Fitting a nanobody to a toxin-antitoxin repressor

A surface that mixes oily and charged side chains poses a double problem: a binder must shield the former from water without stranding the latter. Such a site, largely helical, lies on our target, the cytotoxic translational repressor of a toxin-antitoxin stability system from Candidatus Tagabacteria (the sequence may cover just one domain). The binder is a nanobody. Every structure and binding effect described here comes from computed models, not from measurement.

Target: MDRINKFLKSLSLSRRKEIRVLVERILKKDLINLDCKKLRGFSDIYRVRQGKIRIIFQKNIKEKNMIIVIKNRKEGTYKFSKKGP

Starting design: QVQLVESGGGSVQAGGSLRLSCAASGNTSSLGSLGWFRQAPGKEREGVAALYTALGLKYYADSVKGRFTVSLDNAKNTVYLQMNSLKPEDTALYYCAAASKSFVNNPLAEGEYDYWGQGTQVTVSA

Here is the predicted structure of the unmutated complex.
């Protein structure tokens, strides 16, 4: 099972529907009003963020956009993992 | 291990409708994509419709958009292809396919699919 499928199958239906909307827009090249930024160090790799969801994709001019990563943004765990020293 | 069994093929006049079914059994919870493919005599097999199960995204070949609908009944582990407004060029052997690994980007590519059914014949007469 690939990483995207494994992540999505761990989520509620509500969360998957939210991600579906974002993926559909990215694949249709409809990026208007999306929180979309180019990743530093790449000419054609972008990140869309909405709430806790982050989608990384390759932007193509003549071809379809390609989804690379879909993940959730982890929050509030910094304090607990920095316990010692 | 996944087994796929197609049904619902047959002969129909142009303009008619058919509904194909594909019953999946075995380790079906691991599947990422479900698809319908077809092969007409003397032609290469081509993708017709597919479903990306994790998001419920549906994909269609341009030649069938607006006429065919793919759907999934999770309770029955059955994928359907509703074919409306059939044309003689839709005549083909139709295959159900499934993949444990799926790329959200190109679900109509047959090389991505691990499991295949035996096929069901659809014949559309003028």
């Amino acid at each position: 099972m690939d990483r995207i499928n494994k992540f999505l199958k761990s989520l509620s239906l509500s969360r998957r529907k939210e991600i579906r909307v974002l993926v559909e827009r990215i694949l249709k090249k409809d990026l208007i009003n999306l929180d979309c930024k180019k990743l530093r160090g790449f000419s054609d790799i972008y990140r869309v963020r909405q709430g806790k969801i982050r989608i990384i994709f390759q932007k193509n001019i003549k071809e379809k956009n390609m989804i690379i990563v879909i993940k959730n943004r982890k929050e509030g765990t910094y304090k607990f993992s920095k316990k010692g020293p | 291990q996944v087994q796929l069994v197609e049904s619902g093929g047959g002969s129909v006049q142009a303009g008619g409708s058919l509904r194909l079914s594909c019953a999946a059994s075995g380790n079906t919870s691991s599947l990422g994509s479900l698809g319908w493919f077809r092969q007409a005599p003397g032609k290469e097999r081509e993708g017709v419709a597919a479903l990306y199960t994790a998001l419920g995204l549906k994909y269609y070949a341009d030649s069938v958009k607006g006429r065919f609908t793919v759907s999934l009944d999770n309770a029955k582990n059955t994928v359907y292809l509703q074919m409306n407004s059939l044309k003689p060029e839709d005549t083909a052997l139709y295959y159900c396919a499934a993949a444990s690994k799926s790329f959200v980007n190109n679900p109509l590519a047959e090389g991505e699919y691990d499991y295949w059914g035996q096929g069901t014949q659809v014949t559309v007469s003028a």

Numbering is sequential along each chain, with no antibody scheme. All changes are in the binder, and each candidate is built from and compared with the working design, the best so far. Initially, the binder's CDR2 loop lies against the target's helices: Ala54 meets Leu8, Leu55 meets Leu8, Arg16, Ile19, Arg20 and Val23, and Leu57 meets Arg20, Val23 and Glu24.

1. The candidate with G32N, T53R and V104G is strongly disfavored by the calculation. Gly32 in CDR1 only grazed the target's Asn5, while Thr53 in CDR2 and Val104 in CDR3 had no lasting contact, yet the complex can no longer be modelled reliably. Adding or removing a glycine may disturb loop shape, but the contacts do not explain the result.

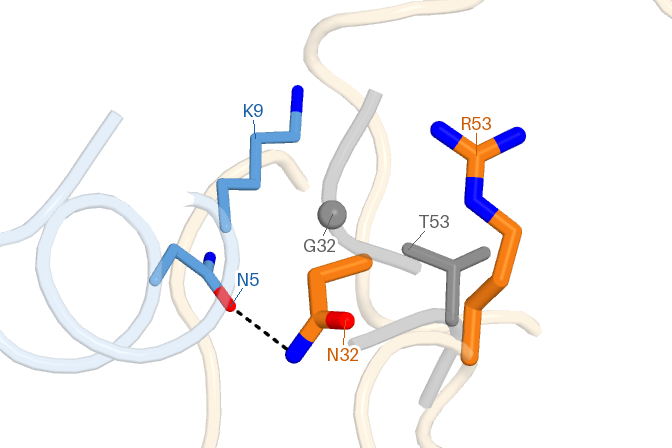
G32N and T53R near the target's Asn5 and Lys9, with old side chains in gray, new ones in orange and target residues in blue. Dashes in these pictures mark polar contacts in a single prediction; the text counts only contacts that most of the models share.

2. Together, S29D, A54M and G56D are expected to enhance affinity. In CDR1, Asp29 turns a glancing contact with the target's Lys9 into a salt bridge. The long, flexible Met54 reaches beyond Leu8 to the target's Asn5, Lys9 and Arg16, and Asp56 forms a backbone hydrogen bond with its Arg20. The binder's Ser102 also gains a hydrogen bond to Asn5. Charge pairing and wider packing both plausibly help, and all three changes enter the working design.

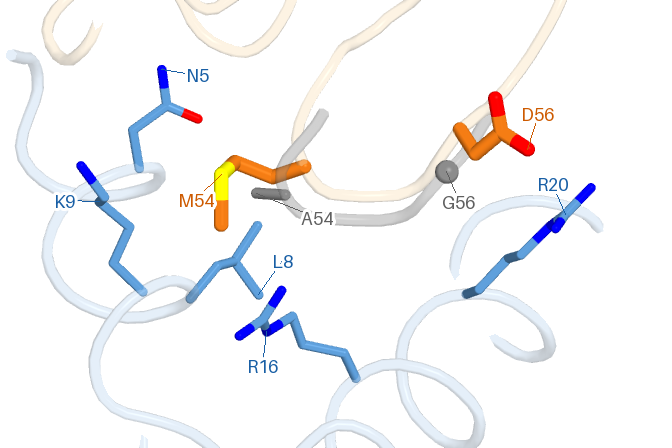
A54M and G56D with the target's Asn5, Leu8, Lys9, Arg16 and Arg20.

3. The calculation disfavors S100R, K101S and V104T, all in CDR3. Positions 100 and 101 still only brush the target's Asp2, and light contacts with its Asn5 and Met66 disappear. The clearer losses lie elsewhere: the binder's Asp29 parts from Lys9, and its Asn105 loses a hydrogen bond to the target's Glu63.

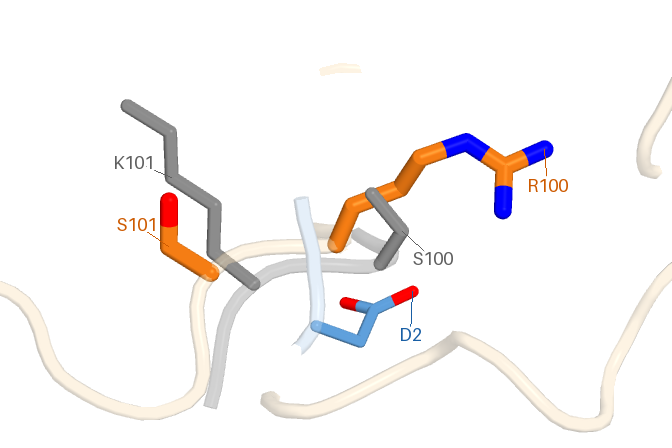
S100R and K101S beside the target's Asp2.

4. K101S alone is expected to reduce affinity. Serine skims the target's Asp2 much as lysine did, so the local contacts explain little. Farther away, the binder's Tyr59 stops resting against the target's Lys64.

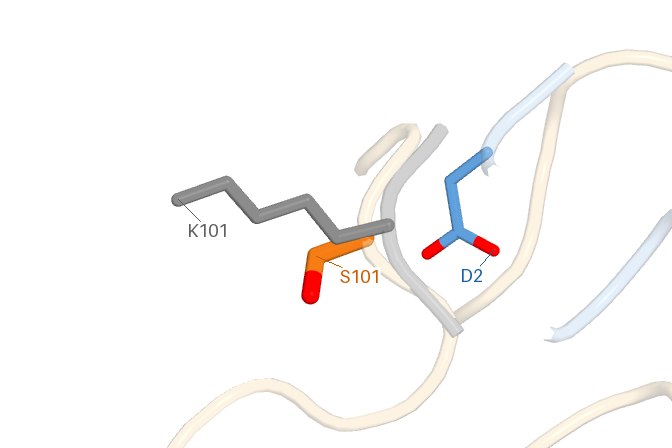
K101S beside the target's Asp2.

5. Combining S100R, V104T and A109S gives a candidate that the calculation disfavors. Arg100 merely grazes the target's Asn5, Thr104 loses valine's faint contact with Met66, and position 109 stays clear of the target. The links to Lys9 and Glu63 vanish as in candidate 3, suggesting that S100R, V104T or both unsettle this pose.

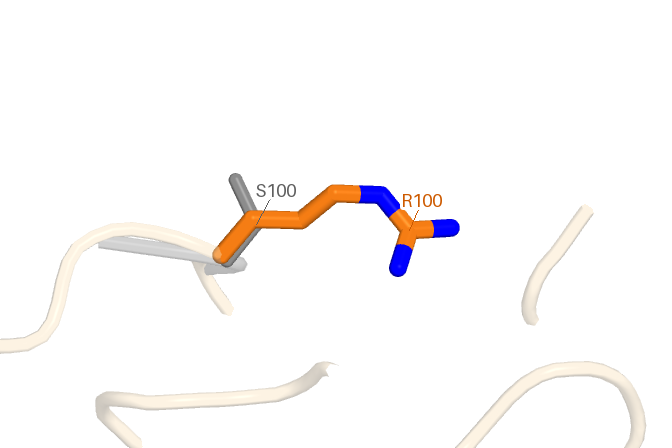
S100R, with no target residue close enough to be drawn.

6. M54S, L57Y and N105I are expected to reduce affinity sharply, and no dependable binding mode emerges. Serine lacks methionine's reach around the target's Leu8, tyrosine may crowd the space leucine filled by Arg20, Val23 and Glu24, and isoleucine cannot hydrogen-bond to Glu63. Any of these could be responsible.

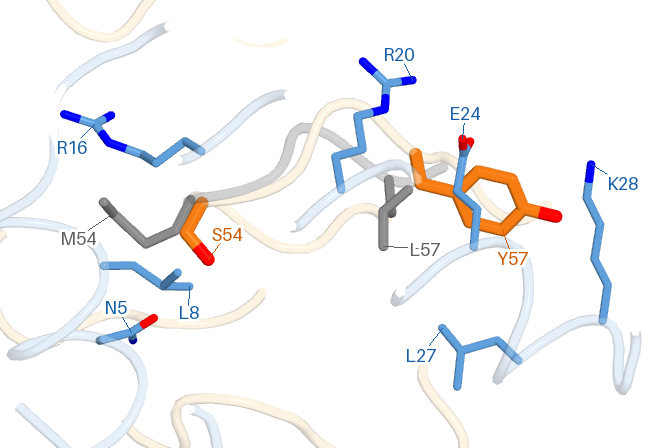
L57Y and M54S laid onto the earlier design's pose, near target residues including Leu8, Arg16, Arg20 and Glu24.

7. On its own, N105S is disfavored by the calculation. The shorter serine rests against the target's Met66 but gives up the hydrogen bond to Glu63, and the binder's Met54 loses touch with Arg16. In this pose, asparagine's reach seems useful.

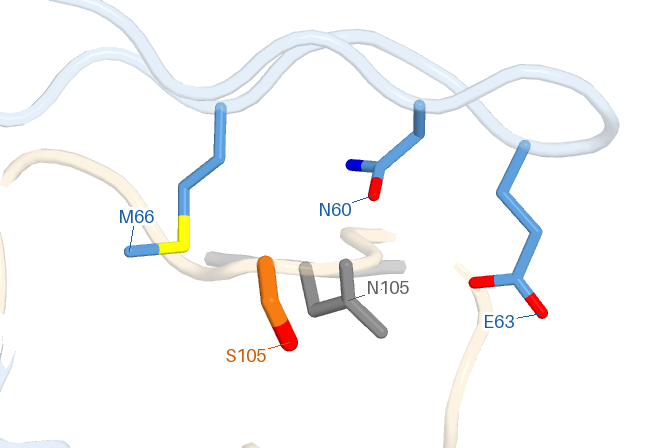
N105S with the target's Asn60, Glu63 and Met66.

8. The calculation strongly disfavors D56P, Y59A and F103V, leaving the binder's placement uncertain. Asp56 had a backbone hydrogen bond with the target's Arg20, Tyr59 lay against Lys64, and Phe103 covered the hydrophobic Ile4, Val23 and Ile67. Proline restricts the backbone and the other changes remove aromatic rings, so several supports may fail at once.

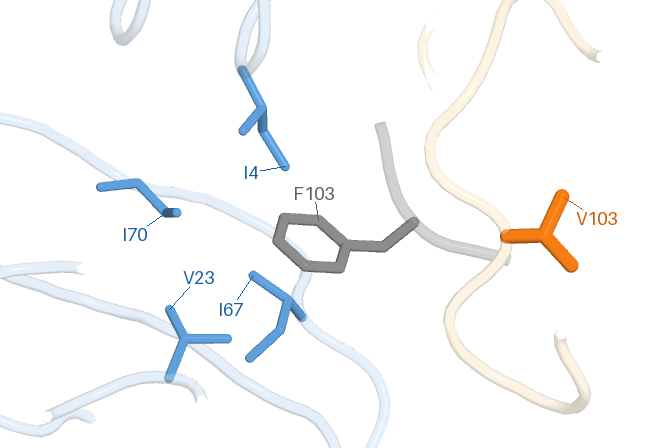
F103V laid onto the earlier design's pose, with the target's Ile4, Val23, Ile67 and Ile70.

9. With D29K, S30Y and N105L, affinity is expected to fall. Tyr30 makes fuller contact with the target's Met1, and Leu105 leans on Met66. However, the charge reversal at 29 ends the salt bridge to the target's Lys9, leucine cannot bond to Glu63, and the binder's Tyr59 leaves Lys64. The new packing apparently does not repay these losses.

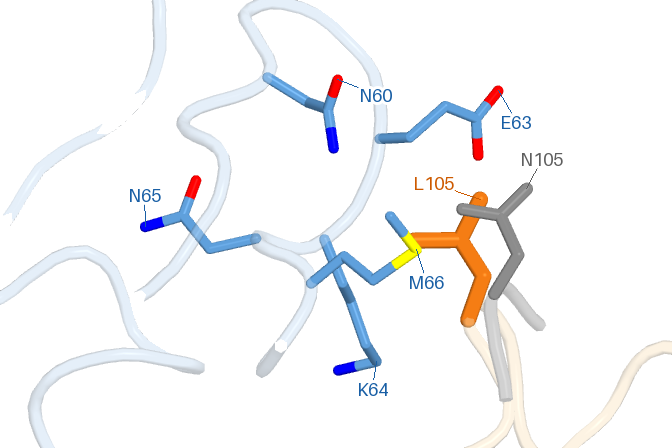
N105L among the target's Asn60, Glu63, Lys64, Asn65 and Met66.

10. G32S, K101Y and N105Q together are strongly disfavored by the calculation, which finds no convincing complex. Gly32 and Lys101 had only marginal contacts with the target's Asn5 and Asp2, while Asn105 bonded to Glu63. Each replacement is larger and might not fit. Both candidates that replace Gly32 have lost their pose, though neither isolates it.

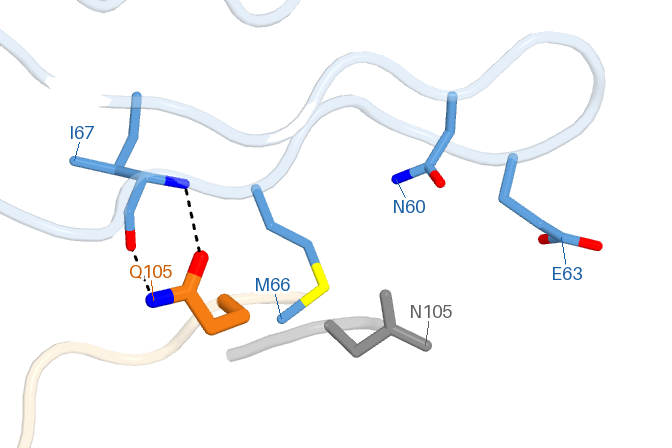
N105Q with the target's Asn60, Glu63, Met66 and Ile67.

11. S33N is expected to leave affinity about unchanged. This CDR1 position makes no lasting target contact either way, but other contacts rearrange. The binder's Tyr52 gains a hydrogen bond to Asn5 and packing against Leu8, and Asp56 forms a salt bridge with Arg20. Meanwhile Met54, Tyr59 and Phe103 let go of the target's Arg16, Lys64 and Ile4, respectively. The trade looks even, and the change is not kept.

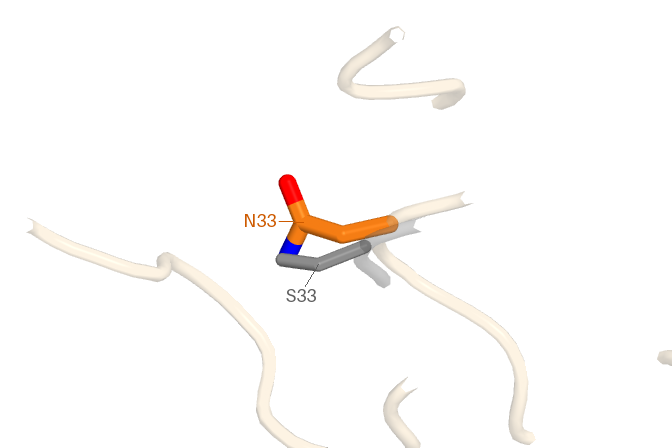
S33N, with no target residue near enough to be shown.

12. A large drop in affinity is expected from M54N, K101Q and F103Y, and the pose becomes unreliable. Gln101 replaces a lysine that hardly met the target's Asp2. The other changes bring polar groups to hydrophobic surfaces, an amide by the target's Leu8 and a hydroxyl by Ile4, Val23 and Ile67. Burying such groups without partners could be costly.

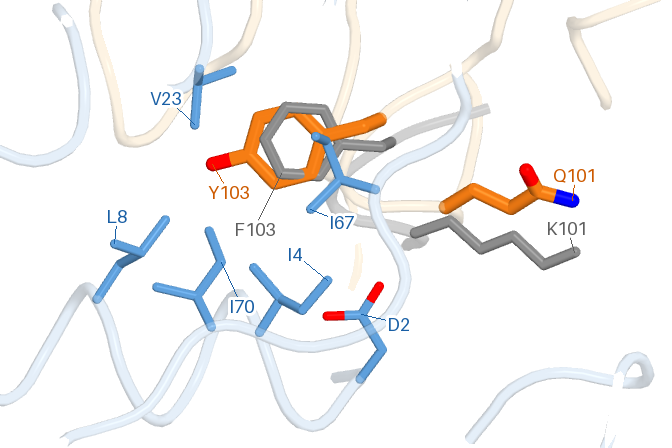
F103Y and K101Q with the target's Asp2, Ile4, Leu8, Val23, Ile67 and Ile70.

13. The calculation favors S33N, S100R and K101S in combination. The pose shifts, and Ser101 now hydrogen-bonds to the target's Asn5, although Asn33 and Arg100 make no lasting contact. The binder's Tyr52 engages Asn5 and Leu8, as in candidate 11, and Asn105 bonds to the backbone of the target's Ile67. The Lys9 salt bridge goes, as do Met54's contact with Asn5 and Leu55's with Val23. Since S33N alone was neutral and K101S alone disfavored, the changes probably depend on one another. All three join the working design.

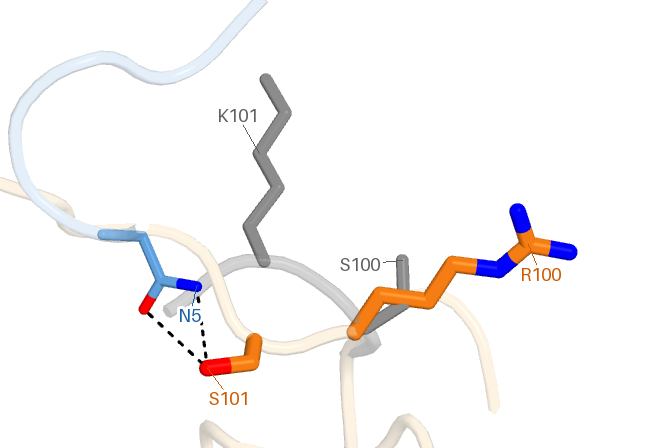
K101S and S100R near the target's Asn5, with the old binder laid onto the new pose.

14. Y52P, Y59F and S101R are expected to reduce affinity greatly. Phe59 lies against the target's Leu27 just as tyrosine did. Pro52, however, loses both Asn5 and Leu8, and Arg101 trades its hydrogen bond to Asn5 for a brush with Asp2. The binder's Asp29 regains its salt bridge and Ser102 adds a backbone bond to Asp2, but these seem not to make up for the lost hold around Asn5.

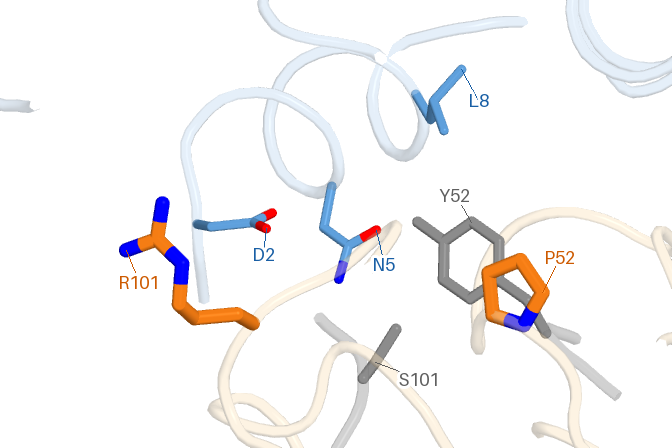
Y52P and S101R with the target's Asp2, Asn5 and Leu8.

15. The single change L55N is strongly disfavored by the calculation, and no trustworthy pose remains. Leu55 nestled among the target's Leu8, Ile19, Arg16 and Arg20. Asparagine is similar in size but polar, so this spot very likely needs hydrophobic character.

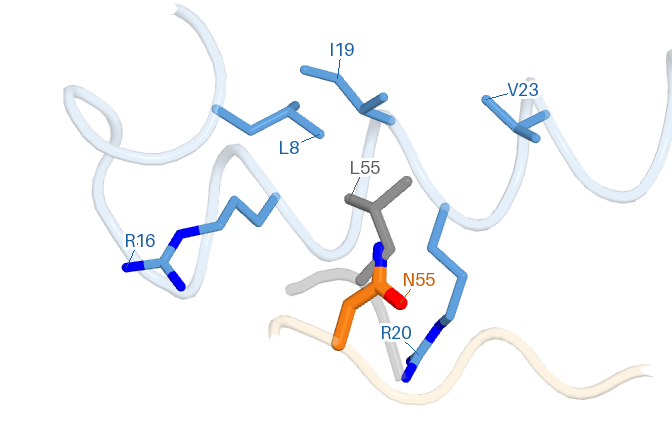
L55N laid onto the earlier design's pose, among the target's Leu8, Arg16, Ile19, Arg20 and Val23.

16. For L57W, S102N and N105S, the calculation expects a steep loss of affinity and cannot place the binder with confidence. Tryptophan may be too bulky for leucine's seat by the target's Arg20, Val23 and Glu24, as tyrosine may have been. The other changes disturb residues that hydrogen-bonded to the target's Asp2 and the backbone of Ile67.

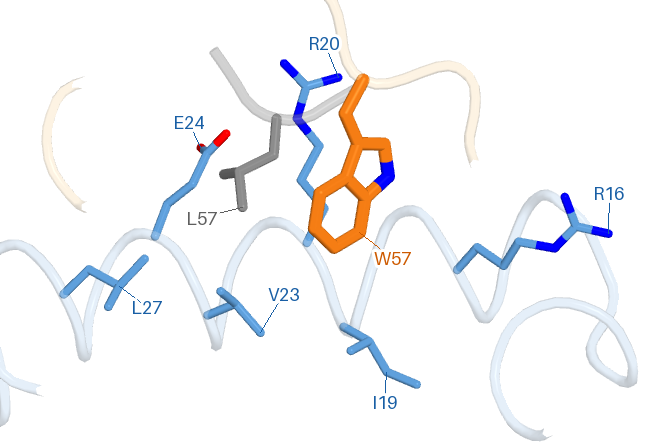
L57W with the target's Arg16, Ile19, Arg20, Val23, Glu24 and Leu27.

17. Made alone in this working design, N105S is expected to enhance affinity. Serine drops the bond to the target's Ile67 and only skims Met66. Elsewhere, the binder's Asp29 gains a backbone hydrogen bond with Lys9, Ser30 settles against Met1, and Met54 exchanges Arg16 for Asn5. The smaller residue may let the loops reseat, and unlike in candidate 7, no bond to Glu63 is at stake. The change is kept, and the result points to L57W or S102N as the trouble in candidate 16.

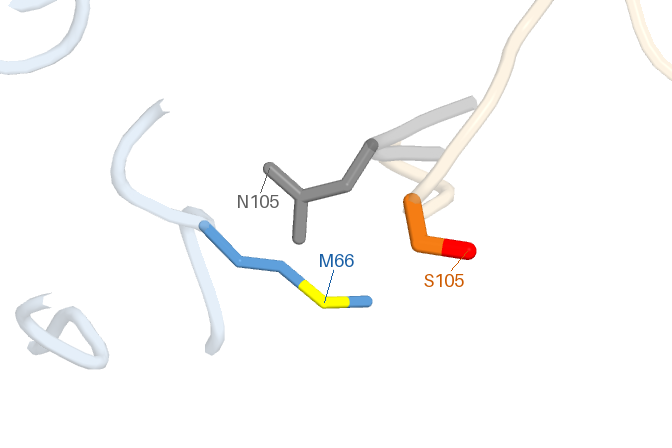
N105S beside the target's Met66, with the old binder laid onto the new pose.

This last candidate is the best overall, carrying S29D, S33N, A54M, G56D, S100R, K101S and N105S. The calculation strongly favors it over the start and models its interface with confidence.

Final design: QVQLVESGGGSVQAGGSLRLSCAASGNTDSLGNLGWFRQAPGKEREGVAALYTMLDLKYYADSVKGRFTVSLDNAKNTVYLQMNSLKPEDTALYYCAAARSSFVSNPLAEGEYDYWGQGTQVTVSA

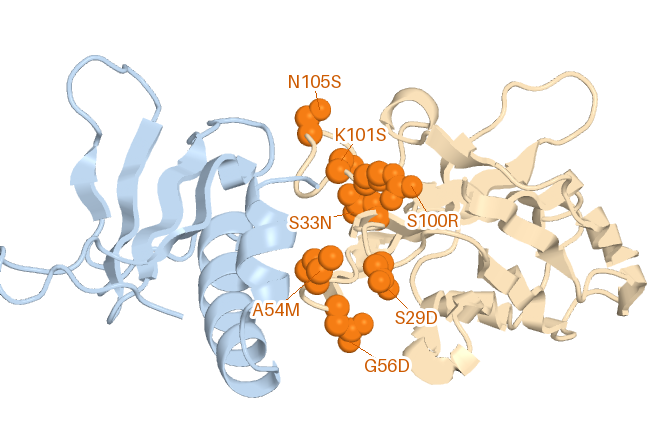
The final complex, with the target in pale blue, the binder in pale orange and side chains that differ from the start as orange spheres.

The predictions favor a hydrophobic core on this target. The best-supported requirement is a nonpolar residue at binder position 55, where leucine sits among the target's Leu8, Ile19 and Val23. Around it, on evidence from combined changes, they favor methionine at 54 over the target's Leu8, leucine at 57 along Arg20 and Glu24, and phenylalanine at 103 against Ile4, Val23 and Ile67.

At the rim, the favored design answers the target's Asn5 with Tyr52 and backbone bonds from Arg100 and Ser101, and its Asp2 with Ser102. Aspartates at 56 and 29 meet the target's Arg20 through a salt bridge and Lys9 through a backbone bond. Small serines at 101 and 105 are favored only alongside the other changes, so they should be judged in context.

Above all, the predictions argue against a polar residue at 55. More tentatively, they discourage small or polar replacements at 54 and 103, large aromatics at 57, proline at 52 or 56, a positive charge at 29, and replacing Gly32.